Q: A loop tyrosine, with a lysine beside it, marks this site on an integron protein from Sphingomonadales. The binder is a nanobody, numbered sequentially.

Target: MLSLLLIGATPASSPVIIGKAGPDLDACLSVGEVGGFKDPAKSFLSVRAAPDTKAREIDRLKGGHWVVMCDDAKDGTWTGIVYAPGDSREMDCGTGSPVESERPYDGPCKSGWVSSKYIKIIAG

Starting binder: QVQLVESGGGLVQAGGSLRLSCAASGSISSIDGMGWYRQAPGKQRELVAVITVGDFTTYADSVEGRSTISSDNAKNTVYLQLSSLKPEDTAVYYCNADASDDPYNPGGIIYWGQGTQVTVSS

A model of the two together, with the target as the first chain:
């Protein structure tokens, strides 16, 4: 009677795609700031390998960290971000110029997926 | 679990205004943010406005300057005031909430309402 037990069906990873605005615009168009927390001093935003709460957590961002907003998923409820690993306001990630076509991010910064409500657009 | 009930939709003339309401019930202490999305005929569902418990607000470009999202915590209700309505605002408007069991890591668990129709006639 045991039908099927699907364990570990969570996606392993989903790359953040850059260049979706086309070859005439920067690879990613917006900068956001992490926040909107009930308890900012203790809170963090999980960065995940895929746009899913069950996906592997790959990083944690404190409020005030700046991120480049490059991609979206699930009706815009998840945002694909690119961000500097050691400086909350570093923006030199190779996303400030055009790319020829859509491609997975493979530059010097980190990338991953966050819940969109906790990123406030500050530029772009 | 969280339940969301939208109200306030209807037929309105272009240039008019509406206030949409979304009442939350159930495990409401776990809600970290709420928002409004809409789906026009033949189109994908899109963000309209969001508000977090930490008072972040975000608006889609298409409604910026014509909409206000607000909350009434005593009623567990989020409102969307729409003004200067255009025929292209015609859509089903969905309330959305996200929640977490972790008080320090918000969001991720998504709840949707059933939607309320807004029709803007020219």
């Amino acid at each position: 009677m045991l039908s099927l037990l699907l364990i570990g069906a969570t996606p392993a990873s989903s790359p953040v795609i850059i260049g979706k605005a086309g070859p005439d615009l920067d690879a990613c168009l917006s900068v956001g700031e992490v926040g909107g927390f009930k308890d900012p001093a203790k809170s963090f935003l999980s960065v995940r390998a895929a746009p899913d709460t069950k996906a592997r957590e790959i990083d944690r961002l404190k409020g005030g960290h700046w991120v480049v907003m490059c991609d979206d998923a699930k009706d815009g409820t998840w945002t694909g971000i690119v961000y500097a690993p050691g400086d909350s306001r570093e923006m030199d990630c190779g996303t400030g110029s055009p790319v020829e076509s859509e491609r997975p991010y493979d530059g010097p910064c980190k990338s991953g997926w966050v819940s969109s409500k906790y990123i406030k657009i500050i530029a772009g | 679990q969280v339940q969301l009930v939208e109200s306030g939709g209807g037929l309105v003339q272009a240039g008019g205004s509406l206030r949409l309401s979304c009442a939350a019930s159930g495990s409401i202490s776990s809600i970290d943010g709420m928002g409004w999305y809409r789906q026009a005929p033949g189109k994908q569902r899109e963000l309209v406005a969001v508000i977090t418990v930490g008072d972040f607000t975000t608006y889609a470009d298409s409604v910026e300057g014509r909409s206000t999202i607000s909350s009434d915590n005593a009623k567990n209700t989020v409102y969307l005031q729409l003004s200067s309505l255009k025929p292209e605002d015609t859509a089903v408007y969905y309330c959305n909430a996200d929640a977490s069991d972790d008080p320090y890591n918000p969001g991720g668990i998504i709840y949707w309402g059933q939607g309320t129709q807004v029709t803007v006639s020219s």

How are replacements judged?

A: Against the template, the best design so far. All structures and binding effects here are predicted, not measured. Replaced residues are the binder's, and their partners are the target's.

Q: Gly54 in CDR2 hydrogen-bonds to Gly36. In CDR3, Tyr104 touches Asp39, Lys42 and Phe44, while Pro106 meets Phe37 and Tyr118. Which direction does binding move with G54T+Y104F+P106V?

A: Sharply downward, by prediction. Val106 adds Leu45, but Thr54 loses the backbone-to-backbone bond with Gly36, and binder Asp98 loses its bond to Tyr118. The turn may need glycine's flexibility.

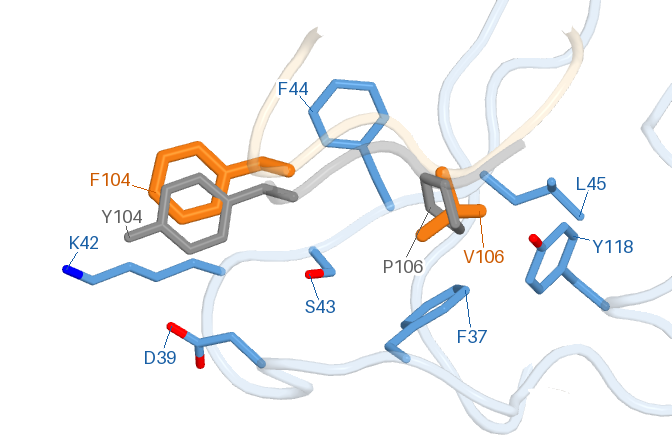
P106V and Y104F near Phe37, Phe44 and Tyr118, with old side chains gray, new ones orange and the target blue. The close-ups each come from a single predicted structure, whose polar contacts are dashed; only those that persist from model to model count as bonds in the text.

Q: In CDR3, Asp98 bonds to Tyr118, Asn105 bonds to Ser46, and Pro106 rests on Phe37. Is D98N+N105L+P106Y worth pursuing?

A: No, predicted binding is far worse, with no reliable placement. Lost polar bonds or tyrosine's bulk could be responsible.

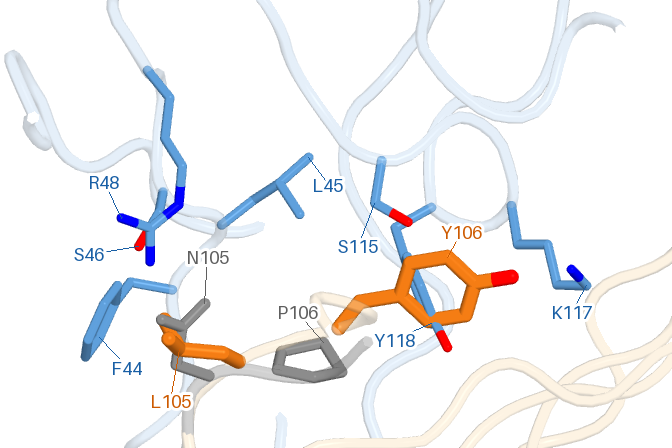
P106Y and N105L overlaid on the template's pose near Phe44, Ser46 and Tyr118.

Q: Thr52 in CDR2 bonds to Gly36's backbone and touches Lys117 and Tyr118. Where does T52I land?

A: Far below the template in predicted binding, and its position is uncertain. Isoleucine lacks the hydroxyl that probably anchors this loop.

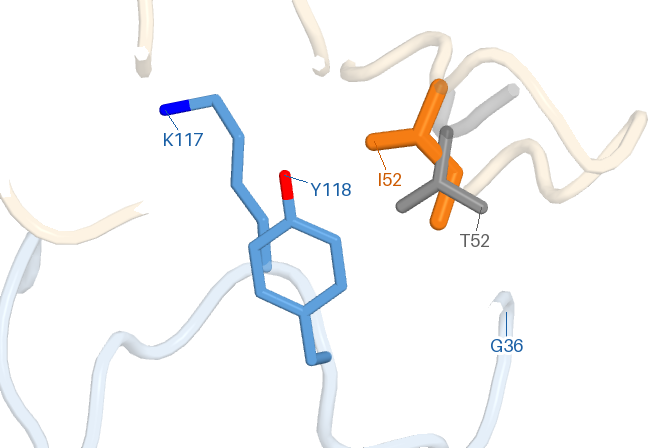
T52I beside Gly36, Lys117 and Tyr118.

Q: In CDR3, Pro106 contacts Phe37 and Tyr118, Gly107 grazes Ser115 and Tyr118, and Ile110 has no lasting partner. Which way does P106V+G107N+I110N move binding?

A: Upward in the prediction, making it the template. Val106 reaches Leu45 and bonds to Phe44's backbone, while both asparagines only brush the target. Binder Asp98 gains a salt bridge to Lys117. No replacement can be credited separately.

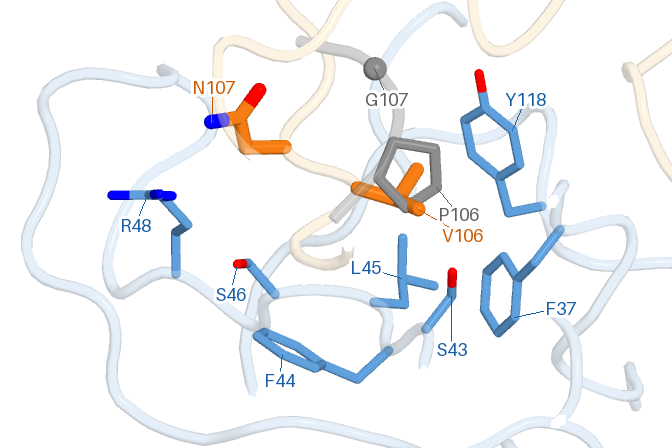
P106V and G107N near Phe37, Phe44, Leu45 and Ser46.

Q: Tyr104 lies against Asp39 and Lys42, and Asn105 against Phe44 and Ser46. Is Y104F+N105D worth pursuing?

A: Yes, it is predicted to bind better and becomes the template. Phe104 trades Asp39 for packing on Phe44. Asp105 forms a salt bridge with Arg48, which plausibly outweighs repulsion from nearby Glu57.

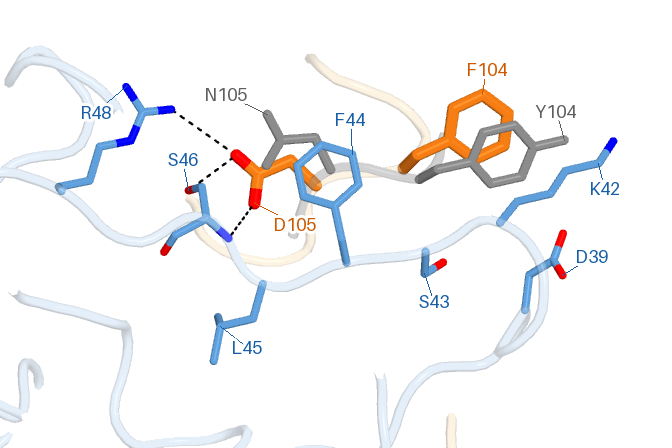
N105D and Y104F near Phe44, Ser46 and Arg48.

Q: Met34 in CDR1 skims Lys117, Gly54 pairs with Gly36, and Phe104 covers Lys42 and Phe44. Where does M34N+G54T+F104L land?

A: Far lower, as modelled. Leu104 keeps the same partners, but Thr54 again loses the backbone pairing. Asparagine at the usually buried position 34 may also unsettle the fold.

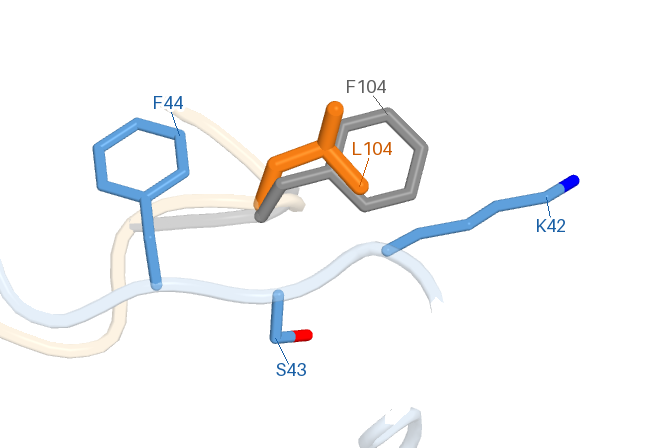
F104L beside Lys42 and Phe44.

Q: Val53 in CDR2 touches Lys38, Asn96 in CDR3 bonds to Lys117, and Phe104 meets Phe44. Which direction does V53E+N96Y+F104Y take binding?

A: Steeply downward in the prediction, with no dependable pose. Earlier templates accommodate Tyr104, so suspicion falls on the other replacements, perhaps Tyr96 crowding Lys117.

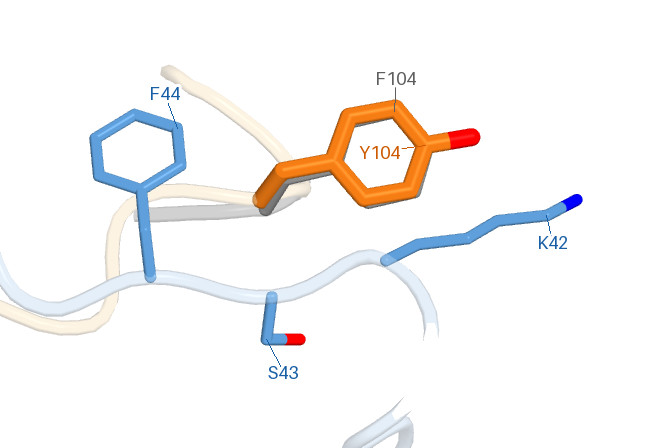
F104Y beside Lys42, Ser43 and Phe44.

Q: Asp98 bonds to Ser115 and Tyr118 and lies against Lys117. Is D98E worth pursuing?

A: Yes, predicted binding improves, and it becomes the template. Glu98 gives up Tyr118, keeps Ser115 and forms a salt bridge with Lys117. The extra methylene probably positions the charge better.

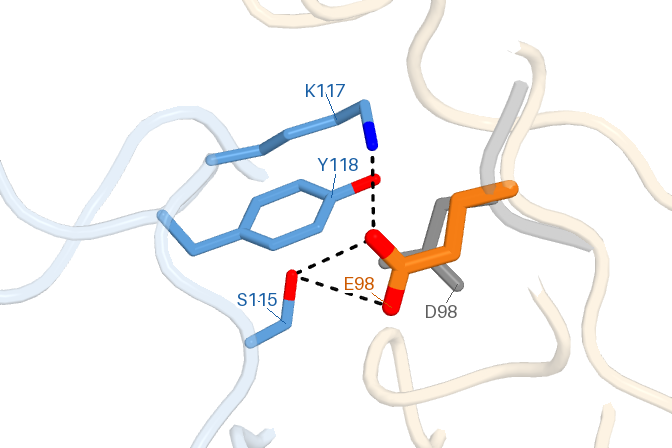
D98E with Ser115, Lys117 and Tyr118.

Q: Glu98 pairs with Lys117, and Gly108 in CDR3 hardly reaches Thr53. Where does E98R+G108H land?

A: Far below the template computationally, without a trustworthy pose. Arginine would likely repel Lys117, though histidine may also strain the loop.

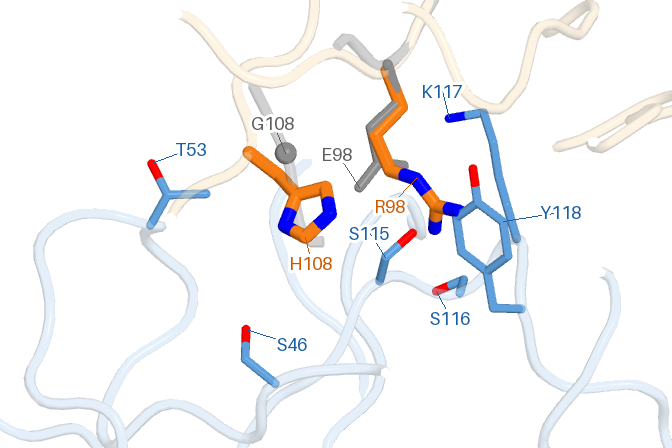
E98R and G108H overlaid on the template's pose near Thr53 and Lys117.

Q: Binder Gly35 in CDR1 has no stable contact. Which way does G35A move binding?

A: Nowhere; the prediction stays about flat, so the template stands. Ala35 just grazes Lys117, and gains and losses elsewhere may cancel.

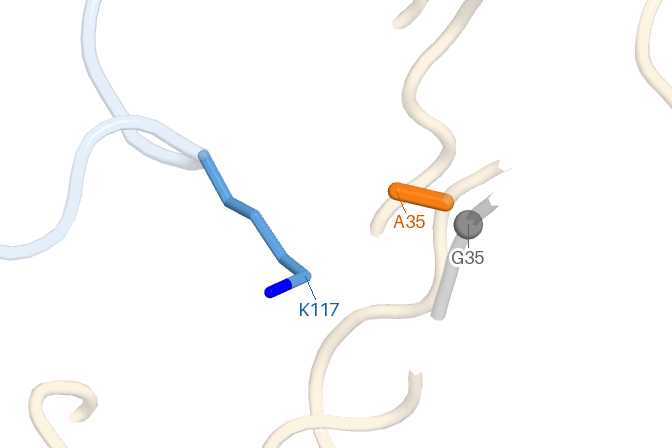
G35A near Lys117.

Q: Asp55 in CDR2 has no regular partner, while Val106 meets Phe37, Leu45, Tyr118 and Phe44's backbone. Is D55G+V106P worth pursuing?

A: Not for binding; the prediction is roughly unchanged, and the template stays. Pro106 keeps both aromatic partners but loses Leu45 and the backbone bond. The Arg48 salt bridge also goes, so the contacts don't explain the tie.

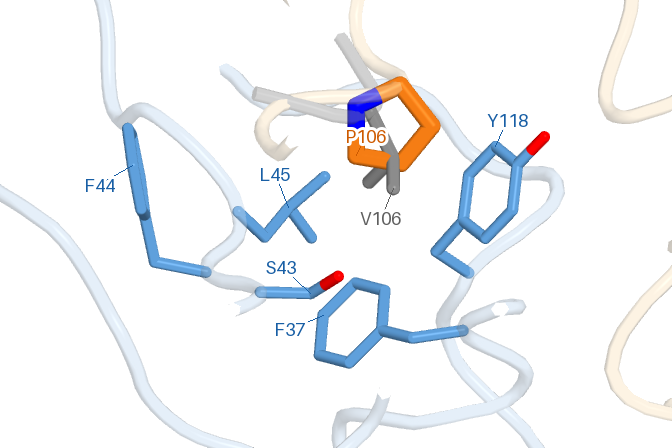
V106P near Phe37, Leu45 and Tyr118.

Q: Asp105 engages Phe44, Ser46 and Arg48, while Asn110 touches Thr77 and bonds to Lys117. Where does D105N+N110D land?

A: Far beneath the template in predicted binding. Asp110 gains a salt bridge to Lys117, but Asn105 retains only Phe44, and binder Asn107 loses hydrogen bonds. The charge at 105 may help organize this stretch.

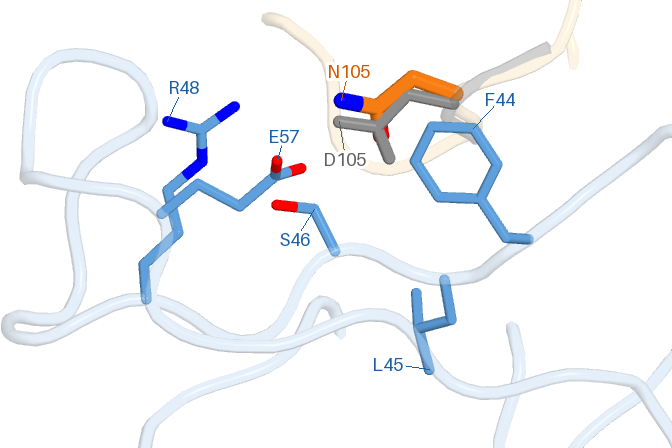
D105N near Ser46, Arg48 and Glu57.

Q: Binder Gly35 has no steady partner, Gly54 bonds to Gly36, and Asp102 in CDR3 brushes Phe44. Which direction does binding move with G35P+G54S+D102T?

A: Sharply downward, as computed, with no convincing placement. Proline could disrupt the binder's strand, and serine could hinder the CDR2 turn.

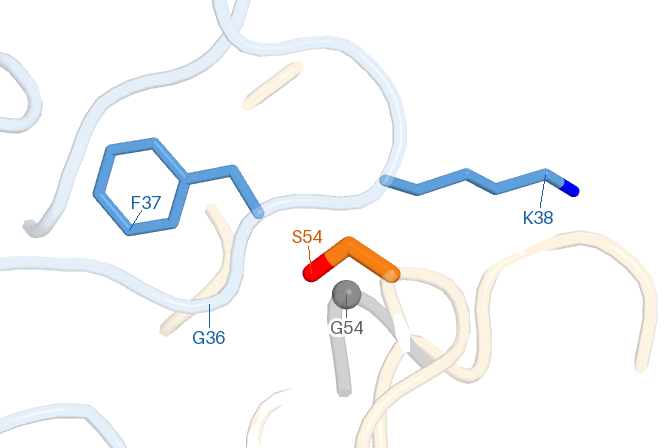
G54S near Gly36, Phe37 and Lys38.

Q: Val106 nestles among Phe37, Leu45 and Tyr118. Is V106N worth pursuing?

A: No, it is expected to bind far worse. Asn106 adds a hydrogen bond to Phe44's backbone but loses Leu45. Burying a polar amide in this greasy patch probably costs more than the bond repays.

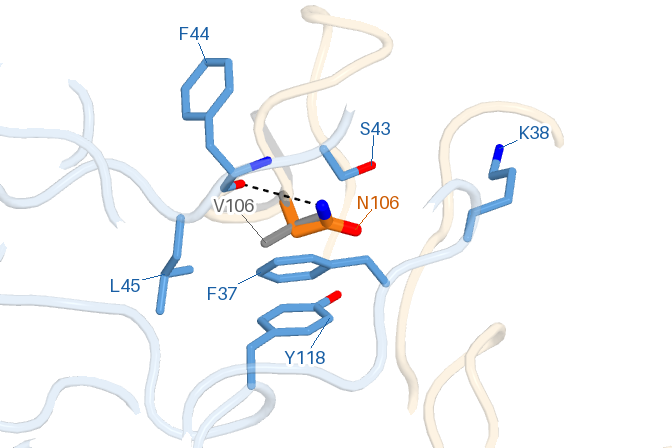
V106N among Phe37, Phe44, Leu45 and Tyr118.

Q: Thr57 in CDR2 lightly touches Lys120, and Asn96 bonds to Lys117. Where does T57S+N96K land?

A: Far lower in the prediction, with its pose unresolved. Placing a positive charge beside Lys117 is the likelier cause.

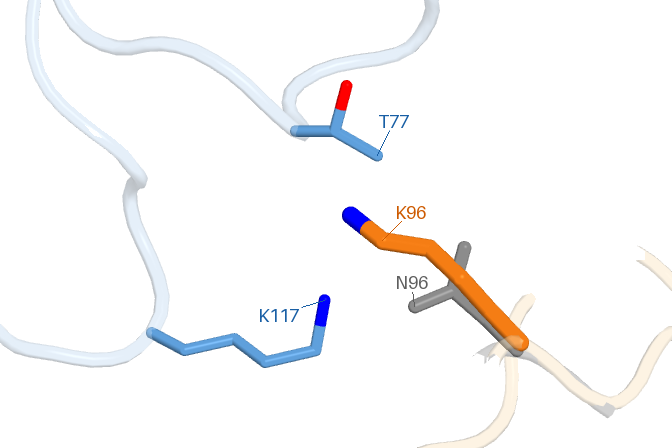
N96K overlaid on the template's pose near Thr77 and Lys117.

Q: Glu98 pairs with Lys117, Val106 contacts Leu45, and Asn107 bonds to Ser46 and Ser115. Which way does E98D+V106P+N107V move binding?

A: Predicted binding falls steeply. Asp98 lacks the salt bridge, Pro106 loses Leu45, and Val107 touches Trp78, Ser115 and Tyr118 without hydrogen bonding. Binder Asp105 also releases Ser46. Since proline is tolerated in another variant, the polar losses probably matter more.

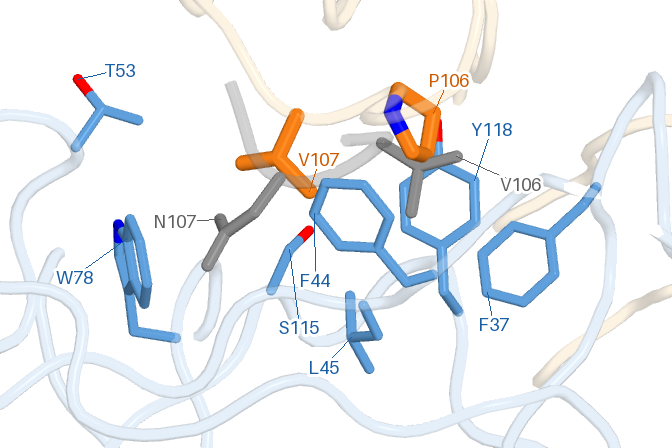
N107V and V106P near Leu45, Trp78 and Ser115.

Q: Val50 in CDR2 rests against Lys117. Is V50M worth pursuing?

A: Not for binding, which is predicted to stay about level, so the template remains. Met50 also reaches Ser116, apparently to little benefit.

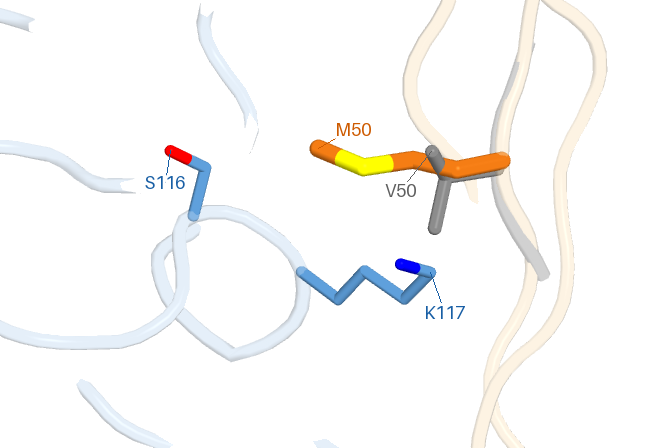
V50M beside Ser116 and Lys117.

Q: Which design is best overall?

A: The one carrying D98E+Y104F+N105D+P106V+G107N+I110N. Its predicted binding is far better than the starting binder's, and its interface is modelled confidently.

Final binder: QVQLVESGGGLVQAGGSLRLSCAASGSISSIDGMGWYRQAPGKQRELVAVITVGDFTTYADSVEGRSTISSDNAKNTVYLQLSSLKPEDTAVYYCNAEASDDPFDVNGINYWGQGTQVTVSS

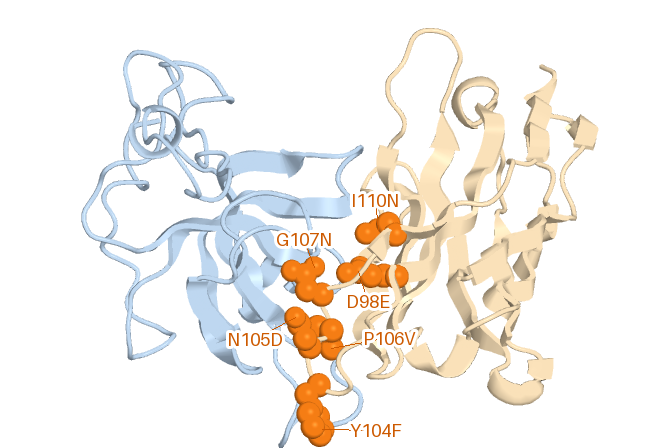
The final complex, with target pale blue, binder pale orange and changed side chains as orange spheres.

Q: What does this target want from a binder?

A: In CDR3, the predictions favor glutamate at 98 facing Lys117, and a compact hydrophobic residue at 106 among Phe37, Leu45 and Tyr118. With less certainty, because they change alongside other positions, they favor aspartate at 105 for Arg48 and Ser46, asparagines at 96, 107 and 110 for hydrogen bonding, and an aromatic ring at 104.

In CDR2, they favor Thr52's hydroxyl and probably Gly54, both engaging Gly36. Binder Phe56 packs broadly around Tyr118, though no trial tests it. The predictions argue against a polar side chain at 106, losing the hydroxyl at 52 and, more tentatively, positive charge or bulk at 96 and 98, next to the target's Lys117.